The target was a thioredoxin domain-containing protein from Burkholderiales, possibly a single domain of it: MSASEPLLIACLCAAWCGTCREYEPLFDSLRVEHPDAQFAWVDIEDNDEVLGPIDVENFPTLLIARGDTPLFFGTVLPHVQTLARLVQSAAEGNLPGVREMGLEGMPARIRALRSHDV

The starting antibody Fv, with its heavy (H:) and light (L:) chains each numbered sequentially, was: VH: EVQLVESGGGLVKPGGSLKLSCAASGFSLRYGAYSWVRQSPEKRLEWVAEVHGPRGIAYYPDTLTGRFTISRDNAKNTLYLEMTSLRSEDTAMYYCASMTKSLDYWGQGTLVTVSA VL: DIVMTQSPSSLAVSVGEKVTMSCRSSQSITSIYRGKSYLAWFQQKPGQSPKMLIYWASTRASGVPDRFTGSGSGTDFTLTISSVQAEDLAVYYCKQWYLRQTFGGGTKLEIK

Nothing was measured at the bench, and every structure and outcome here is a computed prediction.

In round 1, the L:p.Tyr33Ser variant was predicted to associate with the target far less readily than the working design, at this point the starting Fv. In CDR-L1, L:Tyr33 had rested against the target's Glu24, Phe27, Asp28, Arg31 and Trp41, with hydrogen bonds to Asp28 and Arg31. The variant could not be placed reliably, probably because serine is too small to cover that broad patch. Tyrosine stayed.

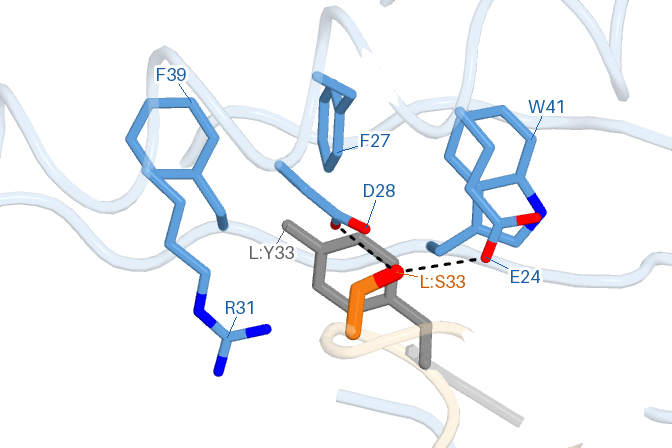
L:p.Tyr33Ser beside the target's Glu24, Phe27, Asp28, Arg31 and Trp41, with the old side chain gray, the new one orange and target residues blue. Each close-up shows one of several predicted models, with close polar atoms joined by dashes; the text counts only contacts that most of the models share.

In round 2, the binder carrying L:p.Trp56Asn showed a large predicted loss of affinity in comparison to the working design. L:Trp56, in CDR-L2, had lain against the target's Ala15, and with asparagine no dependable binding geometry emerged. A small polar amide was presumably a poor substitute for a broad ring over a nonpolar methyl group. The edit was dropped.

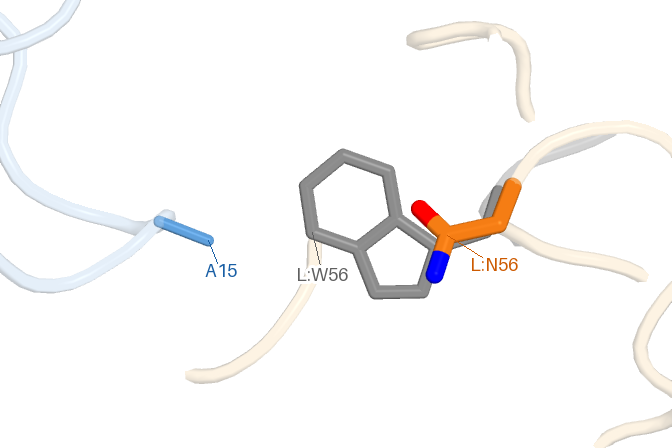
L:p.Trp56Asn near the target's Ala15, with the variant overlaid on the earlier design's pose.

Round 3 set H:p.Arg55Thr against the working design, and predicted binding heavily favored the working design. H:Arg55, in CDR-H2, had leaned on the target's Asn58, whereas the variant's placement was uncertain. A short, branched threonine may have lacked the reach or suited the loop poorly, although that contact alone hardly explained so large an effect. Arginine was retained.

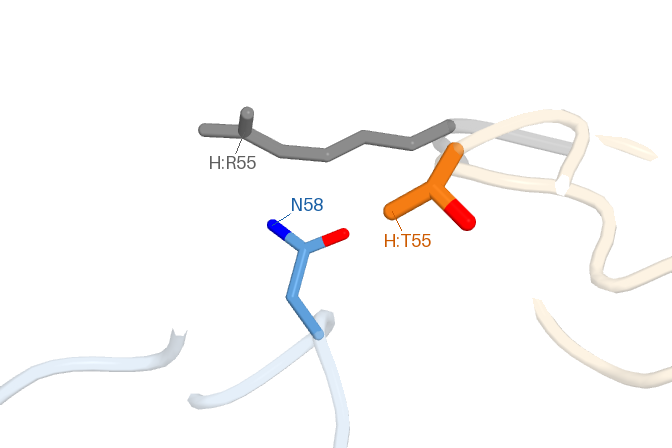
H:p.Arg55Thr near the target's Asn58, with the variant overlaid on the earlier design's pose.

In round 4, the L:p.Leu99His variant was expected to associate much less readily than the working design. L:Leu99, in CDR-L3, had been nestled against the target's Glu22, and the histidine variant yielded no trustworthy complex. Leucine can pack along a glutamate's aliphatic stem, a fit that a flat, polar imidazole may not have reproduced. Leucine remained.

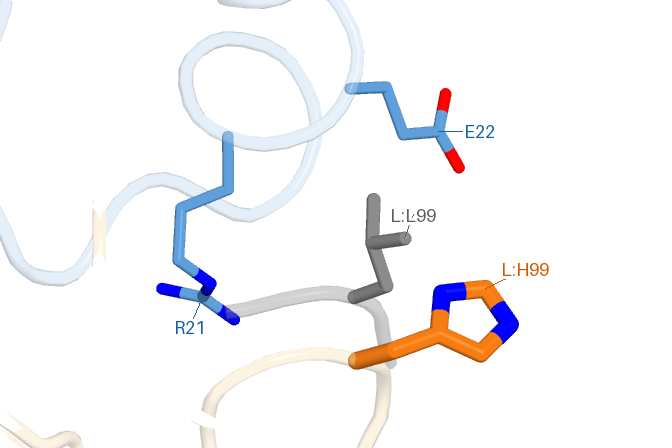
L:p.Leu99His beside the target's Arg21 and Glu22.

In round 5, the binder carrying H:p.His52Glu showed a large predicted gain in affinity over the working design. In CDR-H2, H:His52 had packed against the target's Trp16 and Cys17 and formed hydrogen bonds with the backbone and side chain of Thr19. Glutamate preserved all this and added a hydrogen bond to the Gly18 backbone. The target's Gly18 and Thr19 begin a helix, where exposed backbone NH groups welcome a negative charge, so the carboxylate plausibly acted as a helix cap.

The surroundings shifted too. H:Arg55 gained a hydrogen bond to the backbone of the target's Phe59, and L:Ile32 engaged Glu24. Meanwhile, H:Glu50 lost its salt bridge to the target's Arg21, H:Tyr59 its packing on Glu22, and L:Tyr33 its hydrogen bond to Arg31. This variant became the working design.

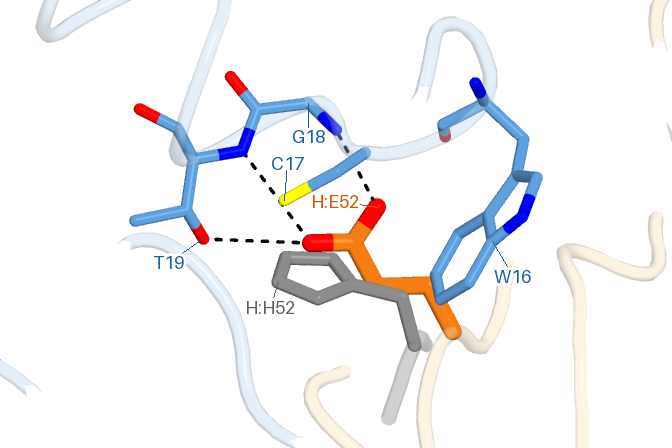
H:p.His52Glu with the target's Trp16, Cys17, Gly18 and Thr19.

Round 6 matched H:p.Glu50Gln against the working design, and predicted binding was a tie. With its salt bridge already gone, H:Glu50 in CDR-H2 only grazed the target's Trp16, as did glutamine. The charge apparently had little left to contribute, and the edit was not adopted.

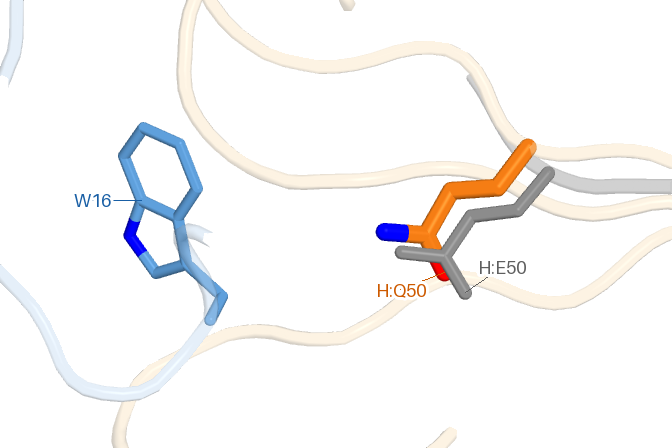
H:p.Glu50Gln near the target's Trp16.

In round 7, the L:p.Arg100Asn variant was predicted to associate about as readily as the working design. L:Arg100, in CDR-L3, had formed a salt bridge with the target's Glu22, while asparagine made no lasting contact. An ion pair can be worth little when water solvates the separated charges nearly as well, which may have been the case here. The working design was unchanged.

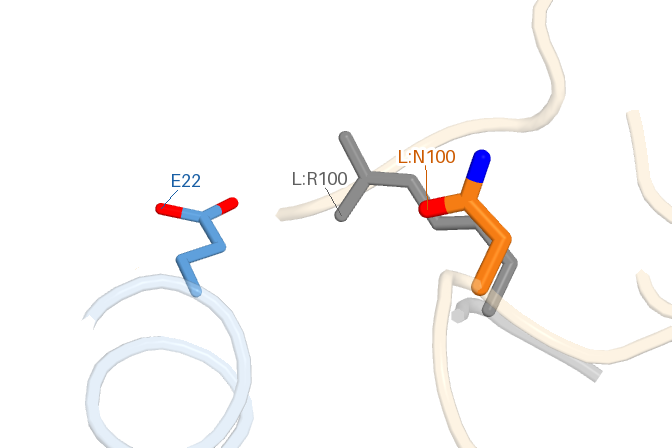
L:p.Arg100Asn near the target's Glu22.

In round 8, the binder carrying H:p.Ile57Val showed essentially no change in predicted affinity relative to the working design. Both side chains at this CDR-H2 position merely brushed the target's Thr19, so trimming a carbon probably uncovered little. L:Tyr98 also stopped packing against the target's Arg21, at no evident cost. Isoleucine was kept.

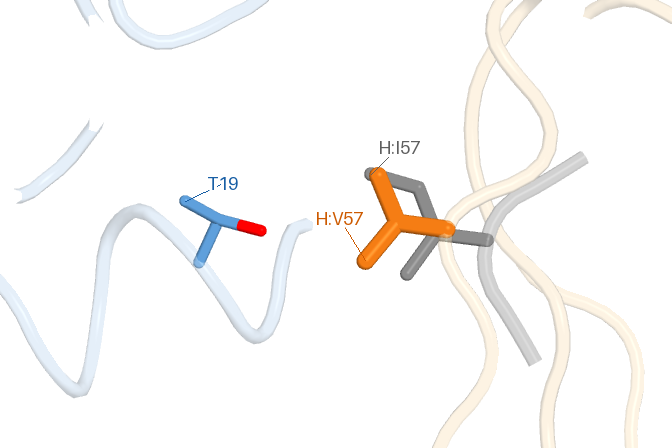
H:p.Ile57Val near the target's Thr19.

Round 9 compared H:p.Tyr59Trp with the working design, and neither had the advantage in predicted binding. H:Tyr59, in CDR-H2, had hydrogen-bonded to the backbone and side chain of the target's Thr19. Tryptophan instead lay against Thr19 and Glu22, so its larger surface may have offset the missing hydroxyl. The edit was not carried forward.

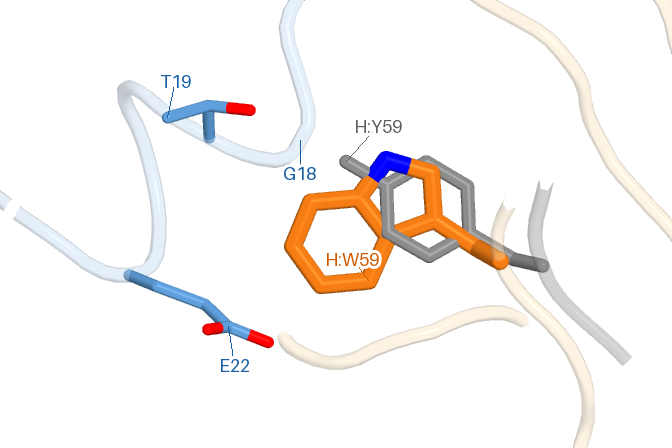
H:p.Tyr59Trp beside the target's Gly18, Thr19 and Glu22.

In round 10, the H:p.Arg30Ser variant was expected to associate roughly as readily as the working design. The salt bridge from H:Arg30 in CDR-H1 to the target's Glu57 disappeared, and serine found no stable partner. As in round 7, a conspicuous charge pair seemed to add little. Arginine stayed in place.

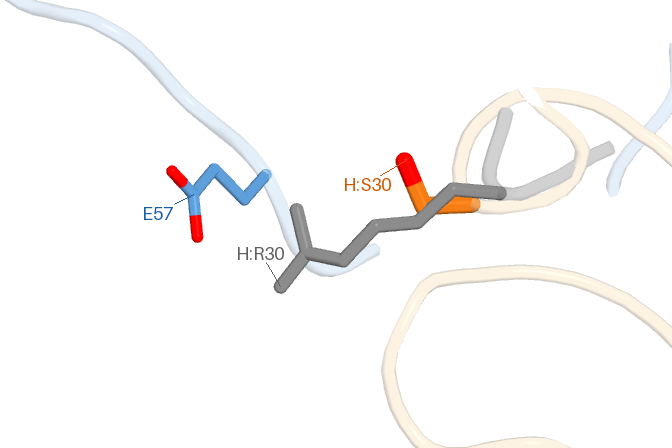
H:p.Arg30Ser near the target's Glu57.

In round 11, the binder carrying H:p.Glu52Tyr showed a clear predicted loss of affinity compared with the working design. Tyrosine still packed against the target's Trp16 and Cys17, reached Ala14 and Phe59, and hydrogen-bonded to Glu45, but it gave up the glutamate's bonds to Gly18 and Thr19. Nearby, H:Tyr31 lost its hold on the target's Trp16 and Glu45, while H:Glu50 regained Gly18 and Arg21 and H:Arg55 met Glu57. The extra packing apparently could not replace the helix cap, so glutamate was retained.

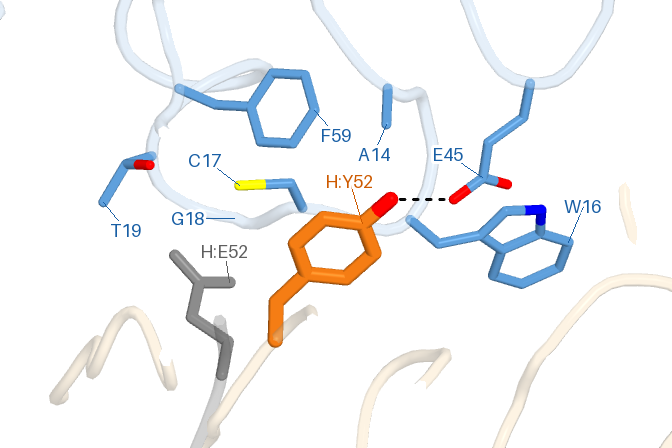
H:p.Glu52Tyr among the target's Ala14, Trp16, Cys17, Gly18, Thr19, Glu45 and Phe59.

Round 12 set L:p.Arg34Tyr against the working design, and predicted binding clearly favored the variant. In CDR-L1, L:Arg34 had lain against the target's Ala15 and Asp43 and formed a salt bridge with Asp43. Tyrosine kept the packing and made hydrogen bonds to both Asp43 and the Ala15 backbone. Its rigid ring may have held a polar group in place at less cost than a flexible arginine.

Elsewhere, H:Lys101 recovered a salt bridge to the target's Asp46, L:Leu99 settled back against Glu22, and the hydrogen bond from L:Tyr33 moved from the side chain of Asp28 to its backbone. The working design now carried both H:Glu52 and L:Tyr34.

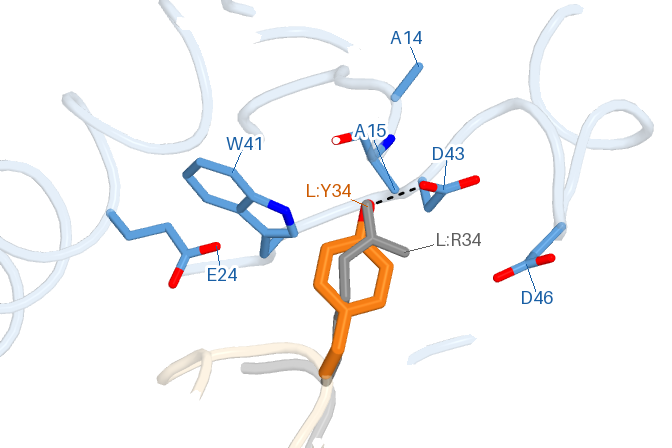
L:p.Arg34Tyr with the target's Ala15, Trp41, Asp43 and Asp46.

In round 13, the L:p.Tyr33Phe variant was predicted to associate about as readily as the working design. Phenylalanine covered the same target residues, Glu24, Phe27, Asp28 and Trp41, and forfeited only the hydrogen bond to the Asp28 backbone. Read alongside the serine of round 1, this suggested that the ring mattered and the hydroxyl was optional. The edit was not adopted.

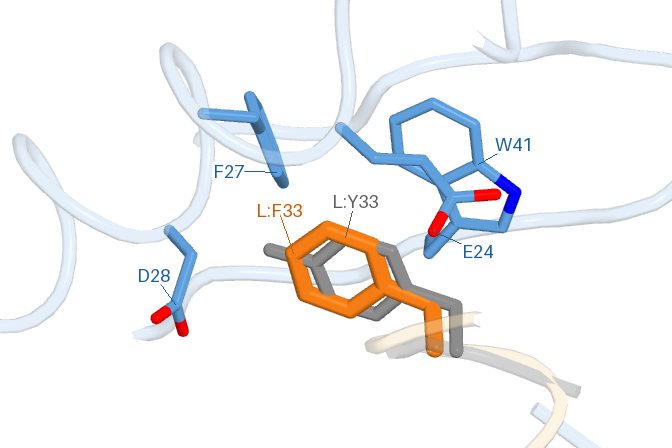
L:p.Tyr33Phe beside the target's Glu24, Phe27, Asp28 and Trp41.

In round 14, the binder carrying H:p.Arg55Glu showed no appreciable change in predicted affinity from the working design. Arginine had packed against the target's Asn58 and bonded to the Phe59 backbone, whereas glutamate scarcely reached Asn58. Neither positive charge nor those contacts therefore seemed essential. Threonine's poor showing in round 3 might have reflected its branched shape, or an earlier background that lacked H:Glu52 and L:Tyr34; the contacts did not settle this. Arginine remained.

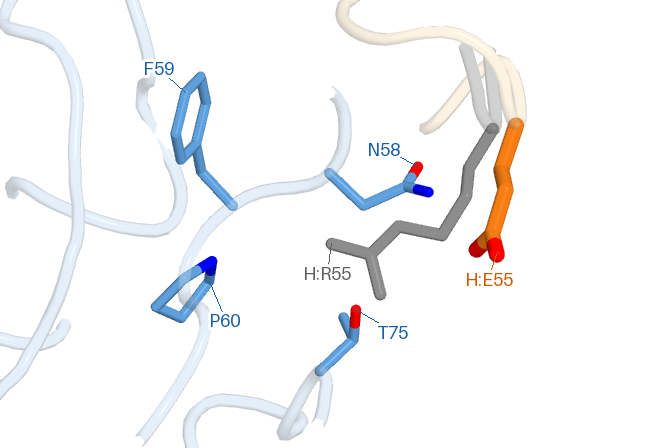
H:p.Arg55Glu near the target's Asn58, Phe59, Pro60 and Thr75.

Round 15 matched L:p.Ser31Ile against the working design, and the working design held a large advantage in predicted binding. L:Ser31, in CDR-L1, had hydrogen-bonded to the target's Glu24, which isoleucine hardly touched. L:Ile32 and L:Tyr33 also lost their packing on Glu24, and L:Tyr33 traded its bond to the Asp28 backbone for contacts with the target's Arg31. L:Tyr34 gained a bond to the Trp41 backbone. The bulkier side chain seemed to have displaced the loop, and serine was kept.

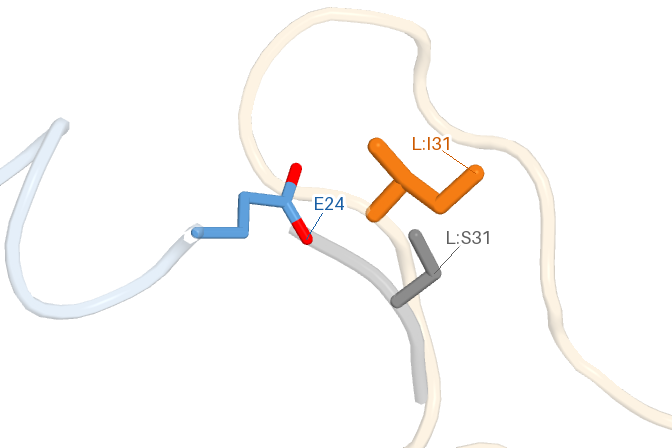
L:p.Ser31Ile beside the target's Glu24.

In round 16, the L:p.Ser31Asn variant was expected to associate far less readily than the working design. Asparagine preserved the hydrogen bond to the target's Glu24, yet L:Tyr34 lost its contacts with Ala15 and its hydrogen bond to Asp43. Supplying a donor was thus not enough. Since both larger replacements disturbed neighboring residues, serine's small size probably helped seat CDR-L1. The edit was dropped.

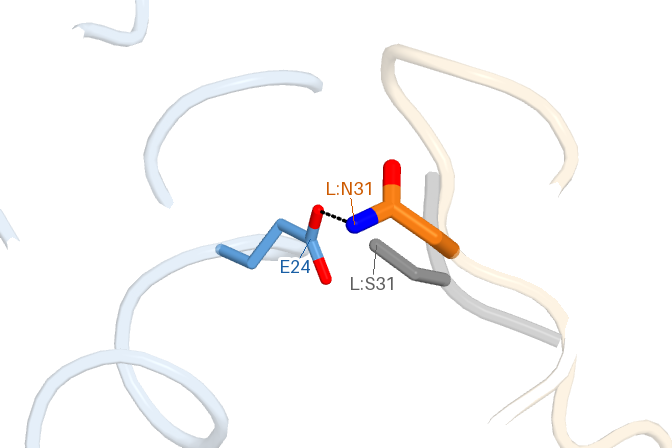
L:p.Ser31Asn beside the target's Glu24.

In round 17, the binder carrying H:p.Thr100Arg showed much the same predicted affinity as the working design. H:Thr100, in CDR-H3, had only skimmed the target's Trp16, and arginine made no persistent contact. The added charge apparently found no partner despite the target's many acidic residues, and threonine stayed.

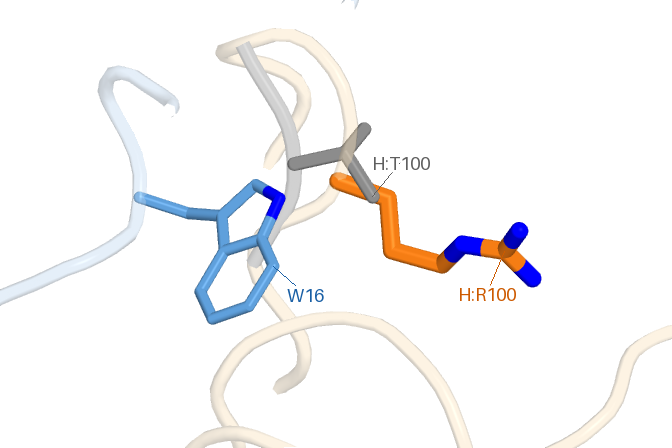
H:p.Thr100Arg near the target's Trp16.

The best design overall was the one from round 12, combining H:p.His52Glu and L:p.Arg34Tyr. It was predicted to bind far better than the starting Fv, with a confidently modelled interface.

Its sequence was: VH: EVQLVESGGGLVKPGGSLKLSCAASGFSLRYGAYSWVRQSPEKRLEWVAEVEGPRGIAYYPDTLTGRFTISRDNAKNTLYLEMTSLRSEDTAMYYCASMTKSLDYWGQGTLVTVSA VL: DIVMTQSPSSLAVSVGEKVTMSCRSSQSITSIYYGKSYLAWFQQKPGQSPKMLIYWASTRASGVPDRFTGSGSGTDFTLTISSVQAEDLAVYYCKQWYLRQTFGGGTKLEIK

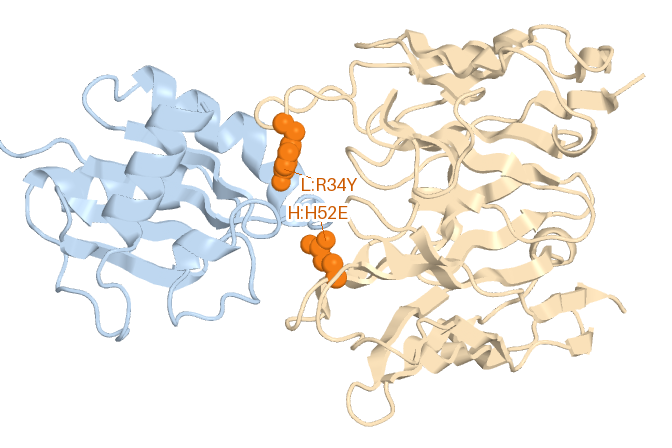
The whole final complex, with the target pale blue, the binder pale orange and the side chains that differ from the start as orange spheres.

Taken together, the predictions favored a binder that engaged the target's helix start with the heavy chain and the adjoining surface with CDR-L1. At H:52 they favored glutamate over histidine or tyrosine, apparently to cap the backbone of the target's Gly18 and Thr19. In CDR-L1 they favored a small serine at L:31 facing Glu24, an aromatic ring at L:33 over Phe27 and Trp41, and tyrosine at L:34 linking Ala15 and Asp43. They also favored keeping L:Trp56 against the target's Ala15 and L:Leu99 against Glu22, though only one alternative was tried at each.

The edits to avoid, by these predictions, were enlarging L:Ser31, replacing the rings at L:33 or L:56 with small polar groups, and introducing histidine at L:99 or, at least in the starting background, threonine at H:55. The salt bridges from H:Arg30 and L:Arg100 appeared individually dispensable, and the substitutions tried at H:50, H:57, H:59 and H:100 made little difference. In the models, this target rewarded well-seated rings and hydrogen bonds to its backbone more than it rewarded pairing its surface charges.